Mutational analysis of a nanobody against a Flavobacterium four-helix bundle protein

The target was a four-helix bundle protein from Flavobacterium, or possibly one domain of it. Its binding site spanned helices, strands and loops, with hydrophobic side chains lying among several lysines. All structures and binding effects described here were predicted by computation, and none was measured.

Target sequence: MKITLKINADSISAVNKLTHQIVYNSSPDKEVKLVQSICFDLAKKFQKAHQNSIENNNLFNSSKKQTINLKYHEAYALEKMIMLLIQSVNDDLARNSLNKIKDFINQKIA

Starting nanobody (VHH) sequence: QVQLVESGGGSVQAGGSLRLSCAASGSDLSGAIMGWYRQAPGKQRELVAAISPYGITQYADFVKGRFTISRDNAKNTVYLQMNSLKPEDTAVYYCKALGNGPLDSDYDYEYWGQGTQVTVSS

The predicted pose of the binder on its target:
Amino acid sequence: MKITLKINADSISAVNKLTHQIVYNSSPDKEVKLVQSICFDLAKKFQKAHQNSIENNNLFNSSKKQTINLKYHEAYALEKMIMLLIQSVNDDLARNSLNKIKDFINQKIA
Amino acid sequence: QVQLVESGGGSVQAGGSLRLSCAASGSDLSGAIMGWYRQAPGKQRELVAAISPYGITQYADFVKGRFTISRDNAKNTVYLQMNSLKPEDTAVYYCKALGNGPLDSDYDYEYWGQGTQVTVSS
């Protein structure tokens, strides 16, 4: 099962920040450790997408949304990561973007 | 209806300055990418400057530090401060707003102003 995200540069940046946060956090919780193990690969995907948005996009370019394909377990981990970390996100625009991504993924995998 | 209204254009001697304003009405555009394009006679419309909702700016290479874009979200307005103007800056300057939601399923929008003439004399 493959979940396709087509997301803008600001949302890519918001996810990229969270993947870096969860990868560096130590936790004894087995569920958090599982999410962290998957997020190593997610972090690579979103870091590359973030770099592309900086180097290749005009701010007005209608193609600045990027397609990111997720396997089922990657989508599950992304949703869980957002749920775990959303309370620490202070920026309203970033929080809105992350909640939309979370809701989209939940709709696709539920 | 969303409207973008440019002001601040006019004629100025080379080396002079102008400040363009673009006021938006009909919707809160604080979440939009906003900016300026220009079009000289016989040329294609080209990007001058853009600013993101988070304050990230982008400038065309020909600007070379002479122009500064800024925004005031409380006034729903974007500004272009143009210093050290050259005759080659003579063009119609258009304001642009682009709404680009987080996901492809989100509603996107694009608006243009009617343009304001800038003329720089030798």

Residues were numbered sequentially along each chain, without an antibody numbering scheme. In the starting model, binder Ile33, Tyr37, Leu47, Ala50, Lys96 and Leu98 surrounded target Phe60, while binder Leu103 lay against target Ile7, Lys100, Ile101 and Phe104. Each mutant was made from, and compared with, the best design so far, termed the parent.

1. With Leu103Phe in CDR3, the binder's predicted hold on the target loosened. The leucine had rested against target Ile7, Lys100, Ile101 and Phe104, with a backbone hydrogen bond to Lys65. The phenylalanine could not be placed reliably, so a poor fit of its rigid ring was only a possible explanation. The parent was kept.

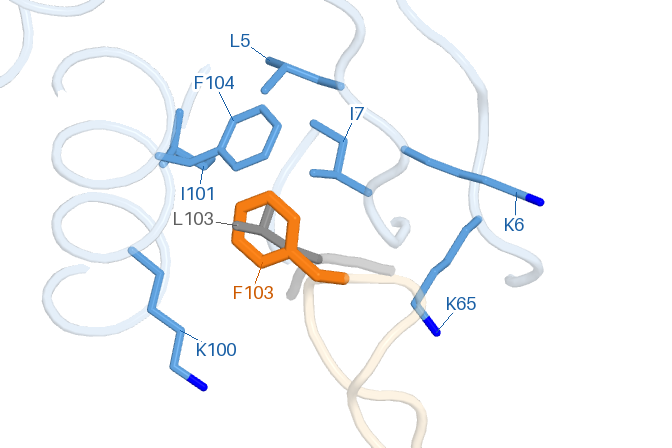
Leu103Phe near target Ile7, Lys100, Ile101 and Phe104, with the old side chain in gray, the new one in orange and target residues in blue. In every panel, a dashed line is a polar contact in that particular model; the description keeps to bonds found in a majority of the models.

2. Tyr107Glu in CDR3 improved predicted binding. Neither residue touched the target consistently, although binder Tyr54 gained a hydrogen bond to target Asp91. The added negative charge may have suited the lysine-rich site, but no direct contact showed this. The mutant became the parent.

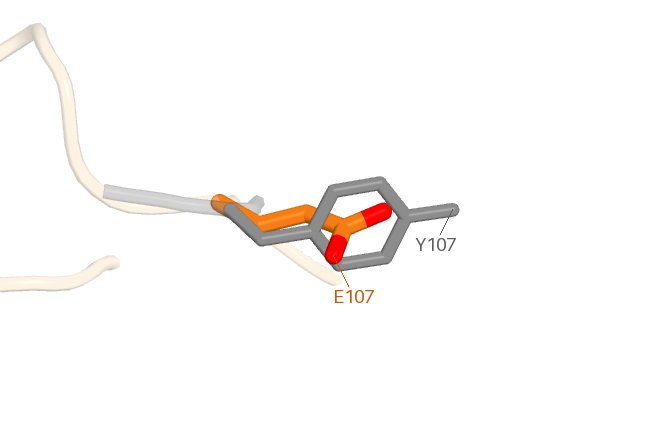
Tyr107Glu, with no target residue close enough to be drawn.

3. The changes were Ser52Asn and Gly55Leu in CDR2, and the computed effect was a tighter hold. Residue 52 only grazed target Leu59 before and after, and residue 55 made no lasting contact. Binder CDR3 gained backbone hydrogen bonds to target Lys6 and Lys65 while losing bonds to Asn8 and Ser63. Contacts at the mutated positions did not explain the gain, and both mutations were carried forward.

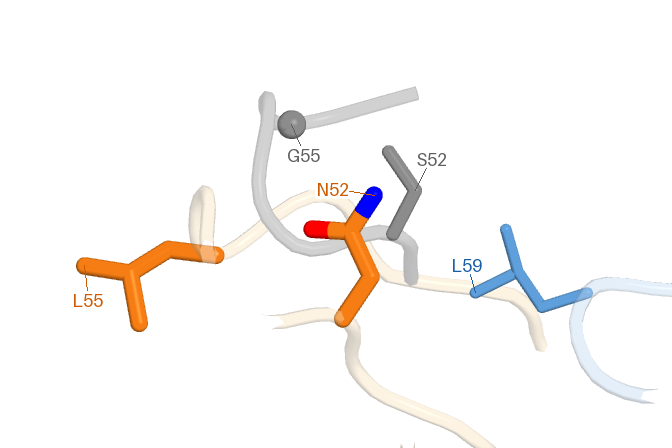
Ser52Asn and Gly55Leu, shown with target Leu59.

4. Predicted affinity after Ile33Thr in CDR1 and Gly99Glu in CDR3 stood above that of the parent. Threonine preserved the isoleucine's packing against target Leu59 and Phe60 and added a hydrogen bond to Ser63, while residue 99 engaged the target in neither form. Binder Tyr54 also gained contact with target Asp10, and binder Leu98 with target Ser63 and Lys64. The hydroxyl plausibly helped, but this mutant did not separate the two mutations. Both were retained.

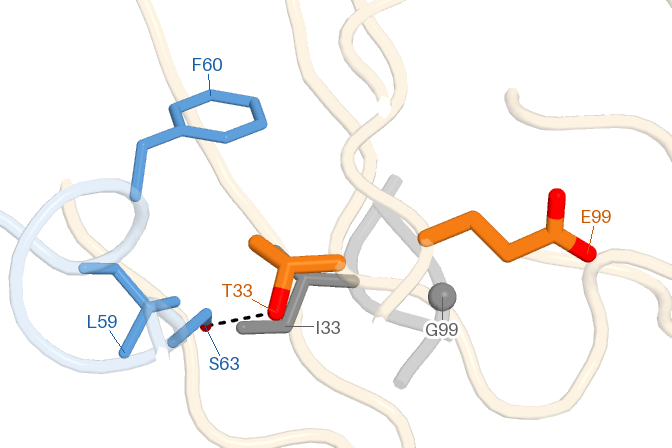
Ile33Thr and Gly99Glu, shown with target Leu59, Phe60 and Ser63.

5. For Leu103Met in CDR3, the prediction was better binding. Methionine kept the contacts with target Lys100, Ile101 and Phe104 and the main-chain hydrogen bond with Lys6. It also reached target Leu5 and Ile7, suggesting that a flexible, unbranched chain fitted this hydrophobic patch more fully. The mutant became the parent.

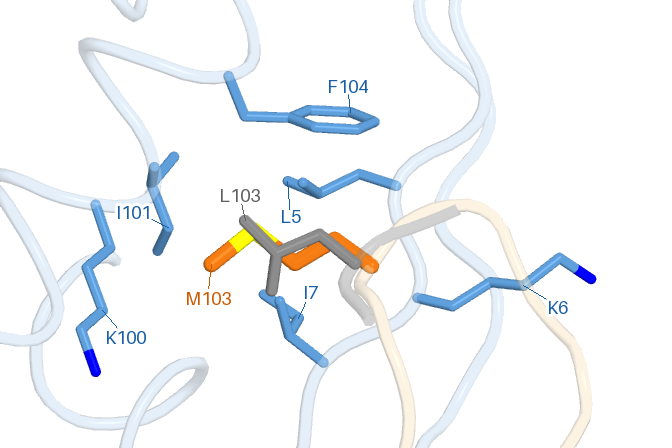
Leu103Met among target Leu5, Lys6, Ile7, Lys100, Ile101 and Phe104.

6. With Tyr54Phe in CDR2 and Asp106Thr in CDR3, the modelled hold loosened. Binder Phe54 still lay against target Asp10 and Leu93 but lacked the hydrogen bond to the Ala94 backbone. Binder Thr106 touched target Lys6 without the aspartate's salt bridge, and the bridge from binder Asp104 to target Lys108 also disappeared. Any of these polar losses could have contributed, and neither mutation was kept.

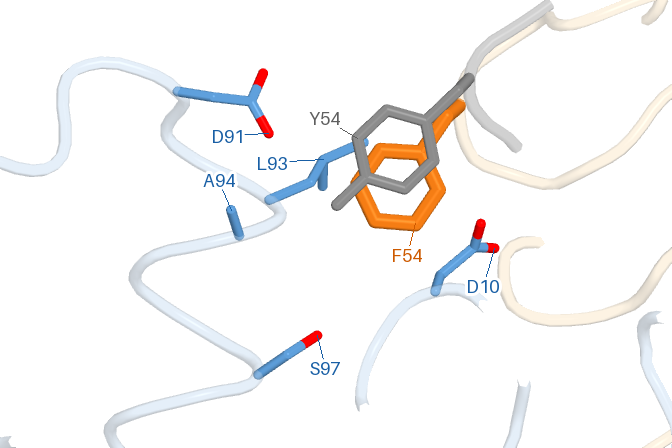
Tyr54Phe near target Asp10, Asp91, Leu93, Ala94 and Ser97.

7. Thr33Ile in CDR1 weakened predicted binding. Isoleucine contacted target Leu59, Phe60 and Ser63 but could not form the threonine's hydrogen bond to Ser63. This reversion isolated position 33 and suggested that a small hydroxyl-bearing residue suited the polar edge of the patch. Threonine was retained.

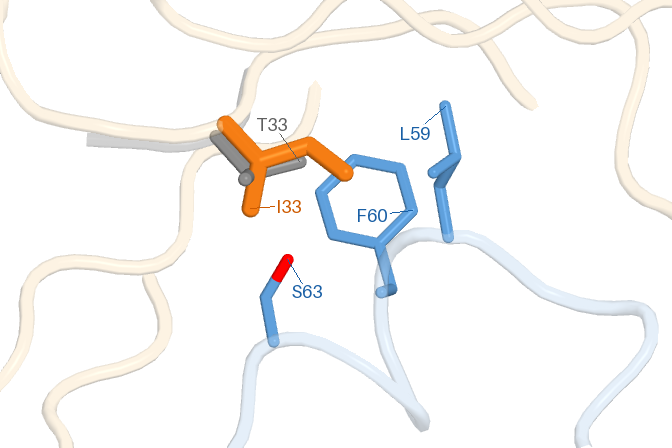
Thr33Ile beside target Leu59, Phe60 and Ser63.

8. The changes were Thr33Ile in CDR1 and Pro53Tyr in CDR2, and the computed effect was a much looser hold. The bond to target Ser63 was again lost. The proline had only brushed target Asp10 and Leu93, whereas tyrosine packed against Asp10 and hydrogen-bonded to it. Even so, the penalty exceeded that of Thr33Ile alone, perhaps because proline had helped to shape CDR2. The mutant was discarded.

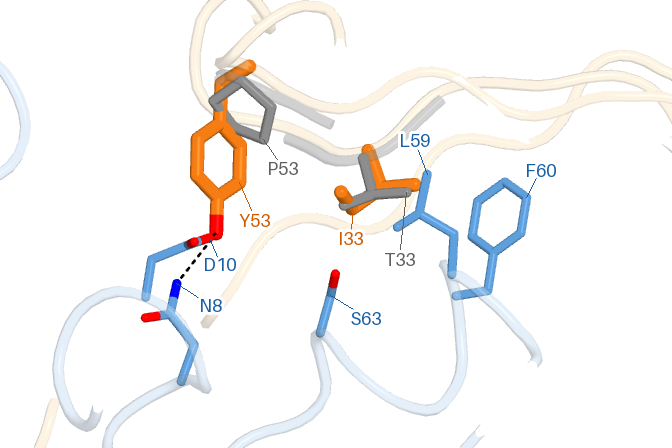
Thr33Ile and Pro53Tyr, shown with target Asn8, Asp10, Leu59, Phe60 and Ser63.

9. Predicted affinity after Ile51Met in CDR2 and Leu98Pro in CDR3 stood far below that of the parent. Residue 51 remained at the fringe of target Leu59, but proline lost the leucine's packing against target Phe60, Ser63 and Lys64. The binder shifted, and its Thr33 left target Leu59, Phe60 and Ser63 for Asp10. Proline's constrained backbone was a plausible cause, although neither mutation was tested alone. The parent was kept.

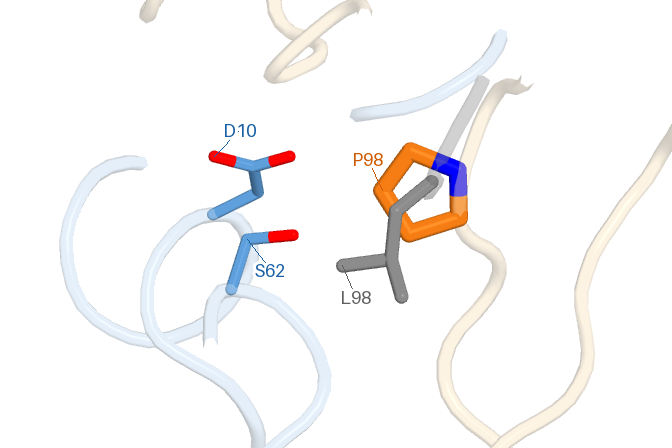
Leu98Pro near target Asp10 and Ser62, with the old binder laid onto the new pose.

10. For Asp104Asn in CDR3, the prediction was much worse binding. Asparagine still touched target Phe104 and formed hydrogen bonds with the Lys6 backbone, but the salt bridge to target Lys108 was gone. Binder Tyr54 also lost its contacts with target Leu93 and Ala94. Given the similar size of the two side chains, the charge probably mattered, and aspartate was retained.

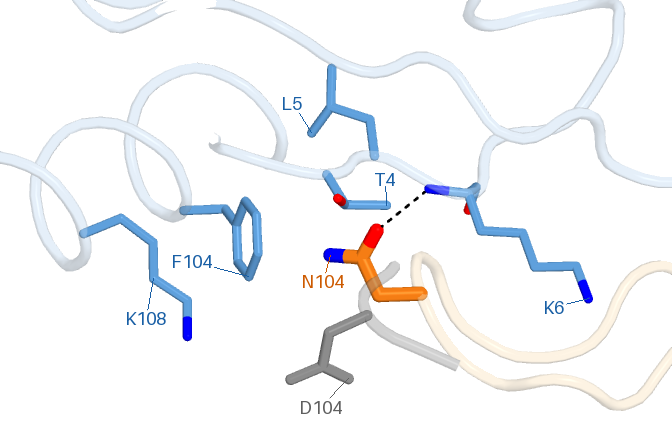
Asp104Asn near target Thr4, Leu5, Lys6, Phe104 and Lys108.

11. With Gly35Thr in CDR1 and Glu110Leu in CDR3, the predicted hold loosened greatly. The glycine had lightly touched target Phe60, and the glutamate had formed a salt bridge with target Lys64. Neither replacement made a stable contact, and binder Thr33 lost target Leu59, Phe60 and Ser63. Crowding at position 35, the missing charge or both may have been responsible. Neither mutation was adopted.

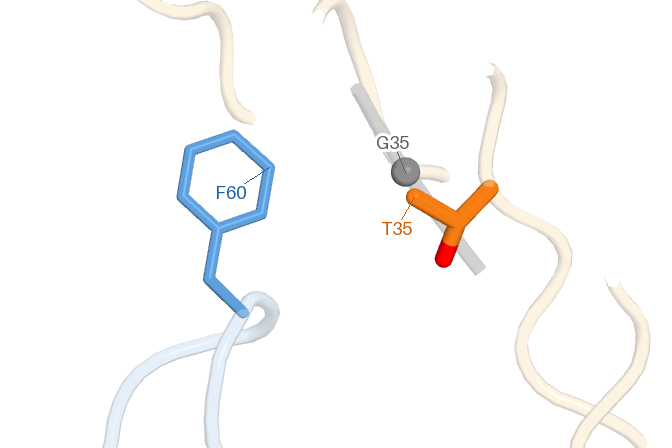
Gly35Thr, shown with target Phe60.

12. Gly101Arg and Pro102Ile in CDR3 greatly weakened predicted binding. Arginine lost the glycine's backbone hydrogen bond to target Lys65, whereas isoleucine preserved the proline's. Binder Asp108 also lost its bond to the backbone of that lysine. Replacing a Gly-Pro pair may have distorted the loop, and a positive charge may have been unfavorable near the target's lysines. The parent was kept.

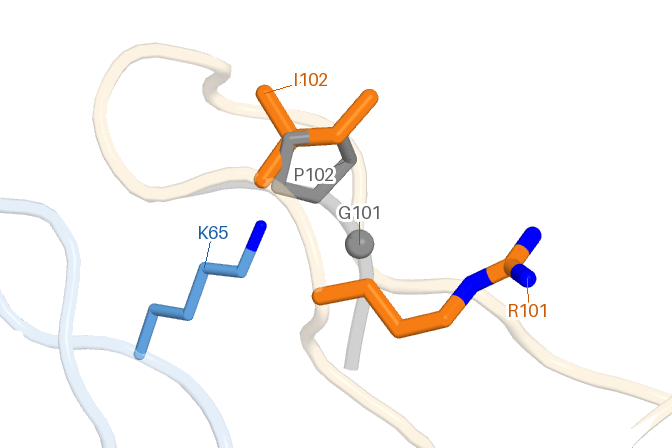
Gly101Arg and Pro102Ile, shown with target Lys65.

13. The change was Ser105Thr in CDR3, and the computed hold was neither appreciably tighter nor looser. Threonine kept the backbone hydrogen bond to target Lys65 and added one from its side chain, but binder Asp108 lost its salt bridge to the same lysine. Gains and losses may have cancelled, and serine was retained.

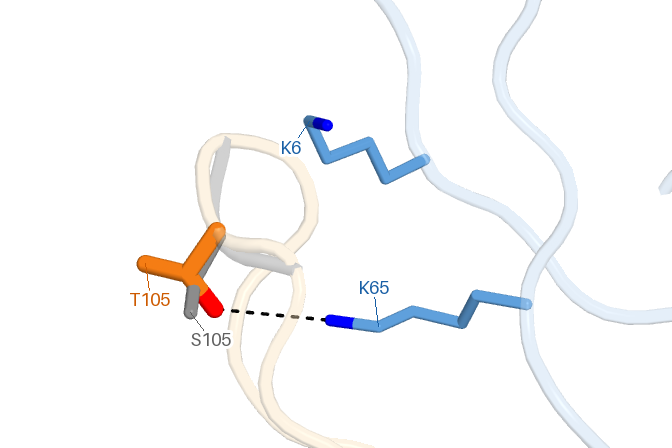
Ser105Thr near target Lys6 and Lys65.

14. Predicted affinity after Gly35Gln in CDR1 stood far below that of the parent. Where glycine had skimmed target Phe60, glutamine hydrogen-bonded to the backbone of target Leu59. However, binder Thr33 lost the same contacts as in mutant 11, suggesting that a side chain at position 35 took up room needed to seat target Phe60. The mutant was discarded.

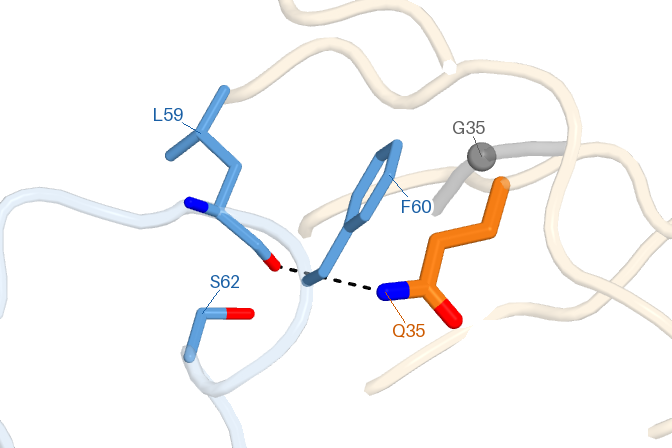
Gly35Gln near target Leu59, Phe60 and Ser62.

15. For Gly101Leu in CDR3, the prediction was much worse binding. The glycine backbone had bonded to target Lys65, and the leucine's placement was too uncertain to assign contacts. Together with mutant 12, this suggested that the loop needed glycine's small size or backbone freedom. Glycine was retained.

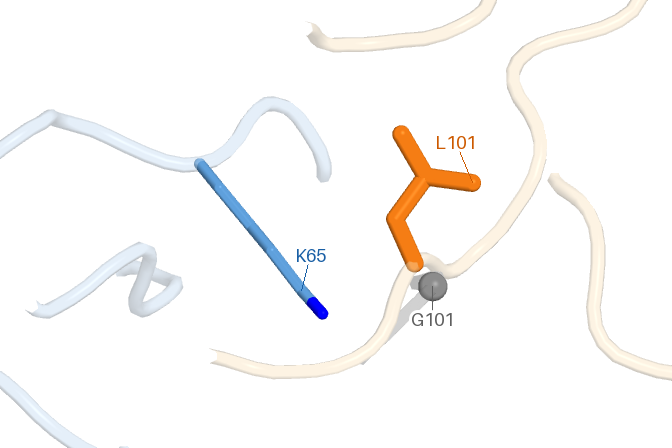
Gly101Leu, shown with target Lys65.

16. With Glu110Tyr in CDR3, the modelled hold loosened. Tyrosine lay against target Lys64 in place of the glutamate's salt bridge. The bridges from binder Asp104 and Asp108 to target Lys108 and Lys65, respectively, were also lost. Aromatic packing apparently did not make up for charge pairing, and the parent was kept.

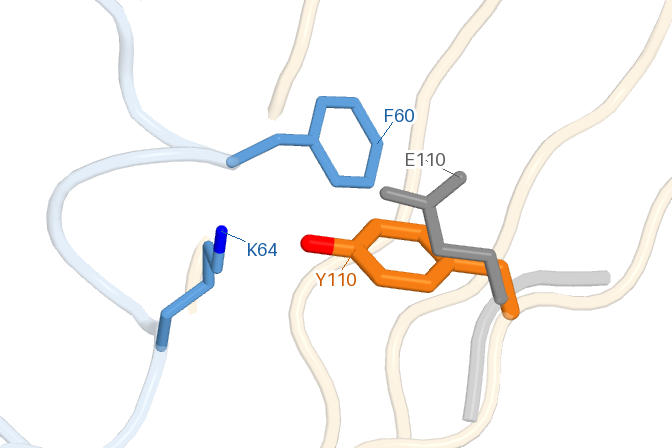
Glu110Tyr near target Phe60 and Lys64.

The best design overall was mutant 5, which carried Ile33Thr, Ser52Asn, Gly55Leu, Gly99Glu, Leu103Met and Tyr107Glu. It was predicted to bind far better than the starting nanobody, and its interface was modelled with moderate confidence.

Final sequence: QVQLVESGGGSVQAGGSLRLSCAASGSDLSGATMGWYRQAPGKQRELVAAINPYLITQYADFVKGRFTISRDNAKNTVYLQMNSLKPEDTAVYYCKALENGPMDSDEDYEYWGQGTQVTVSS

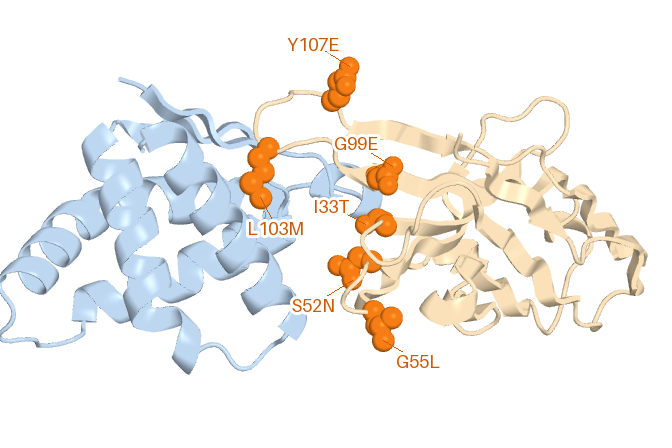
The final complex, with the target in pale blue, the binder in pale orange and side chains that differ from the start as orange spheres.

The predictions favored a binder that covered two hydrophobic patches. At target Leu59 and Phe60, binder Thr33, Tyr37, Leu47, Ala50, Gln58, Lys96 and Leu98 carried the interface, with a hydroxyl preferred at position 33 and glycine at 35. At target Leu5, Ile7, Ile101 and Phe104, flexible methionine at binder position 103 was preferred to leucine, and leucine to phenylalanine.

Around these patches, the predictions favored an acidic CDR3. Binder Asp104, Asp106, Asp108 and Glu110 paired with target Lys108, Lys6, Lys65 and Lys64, respectively, and single mutations supported acids at binder positions 104, 107 and 110. The models disfavored neutralizing binder Asp104 or Glu110 and enlarging Gly35 or Gly101. Replacing binder Pro53, Tyr54, Leu98, Pro102 or Asp106 also appeared risky, although only double mutants tested this. An added hydrogen bond did not improve predicted binding when it came at the cost of a salt bridge or of the packing around target Phe60.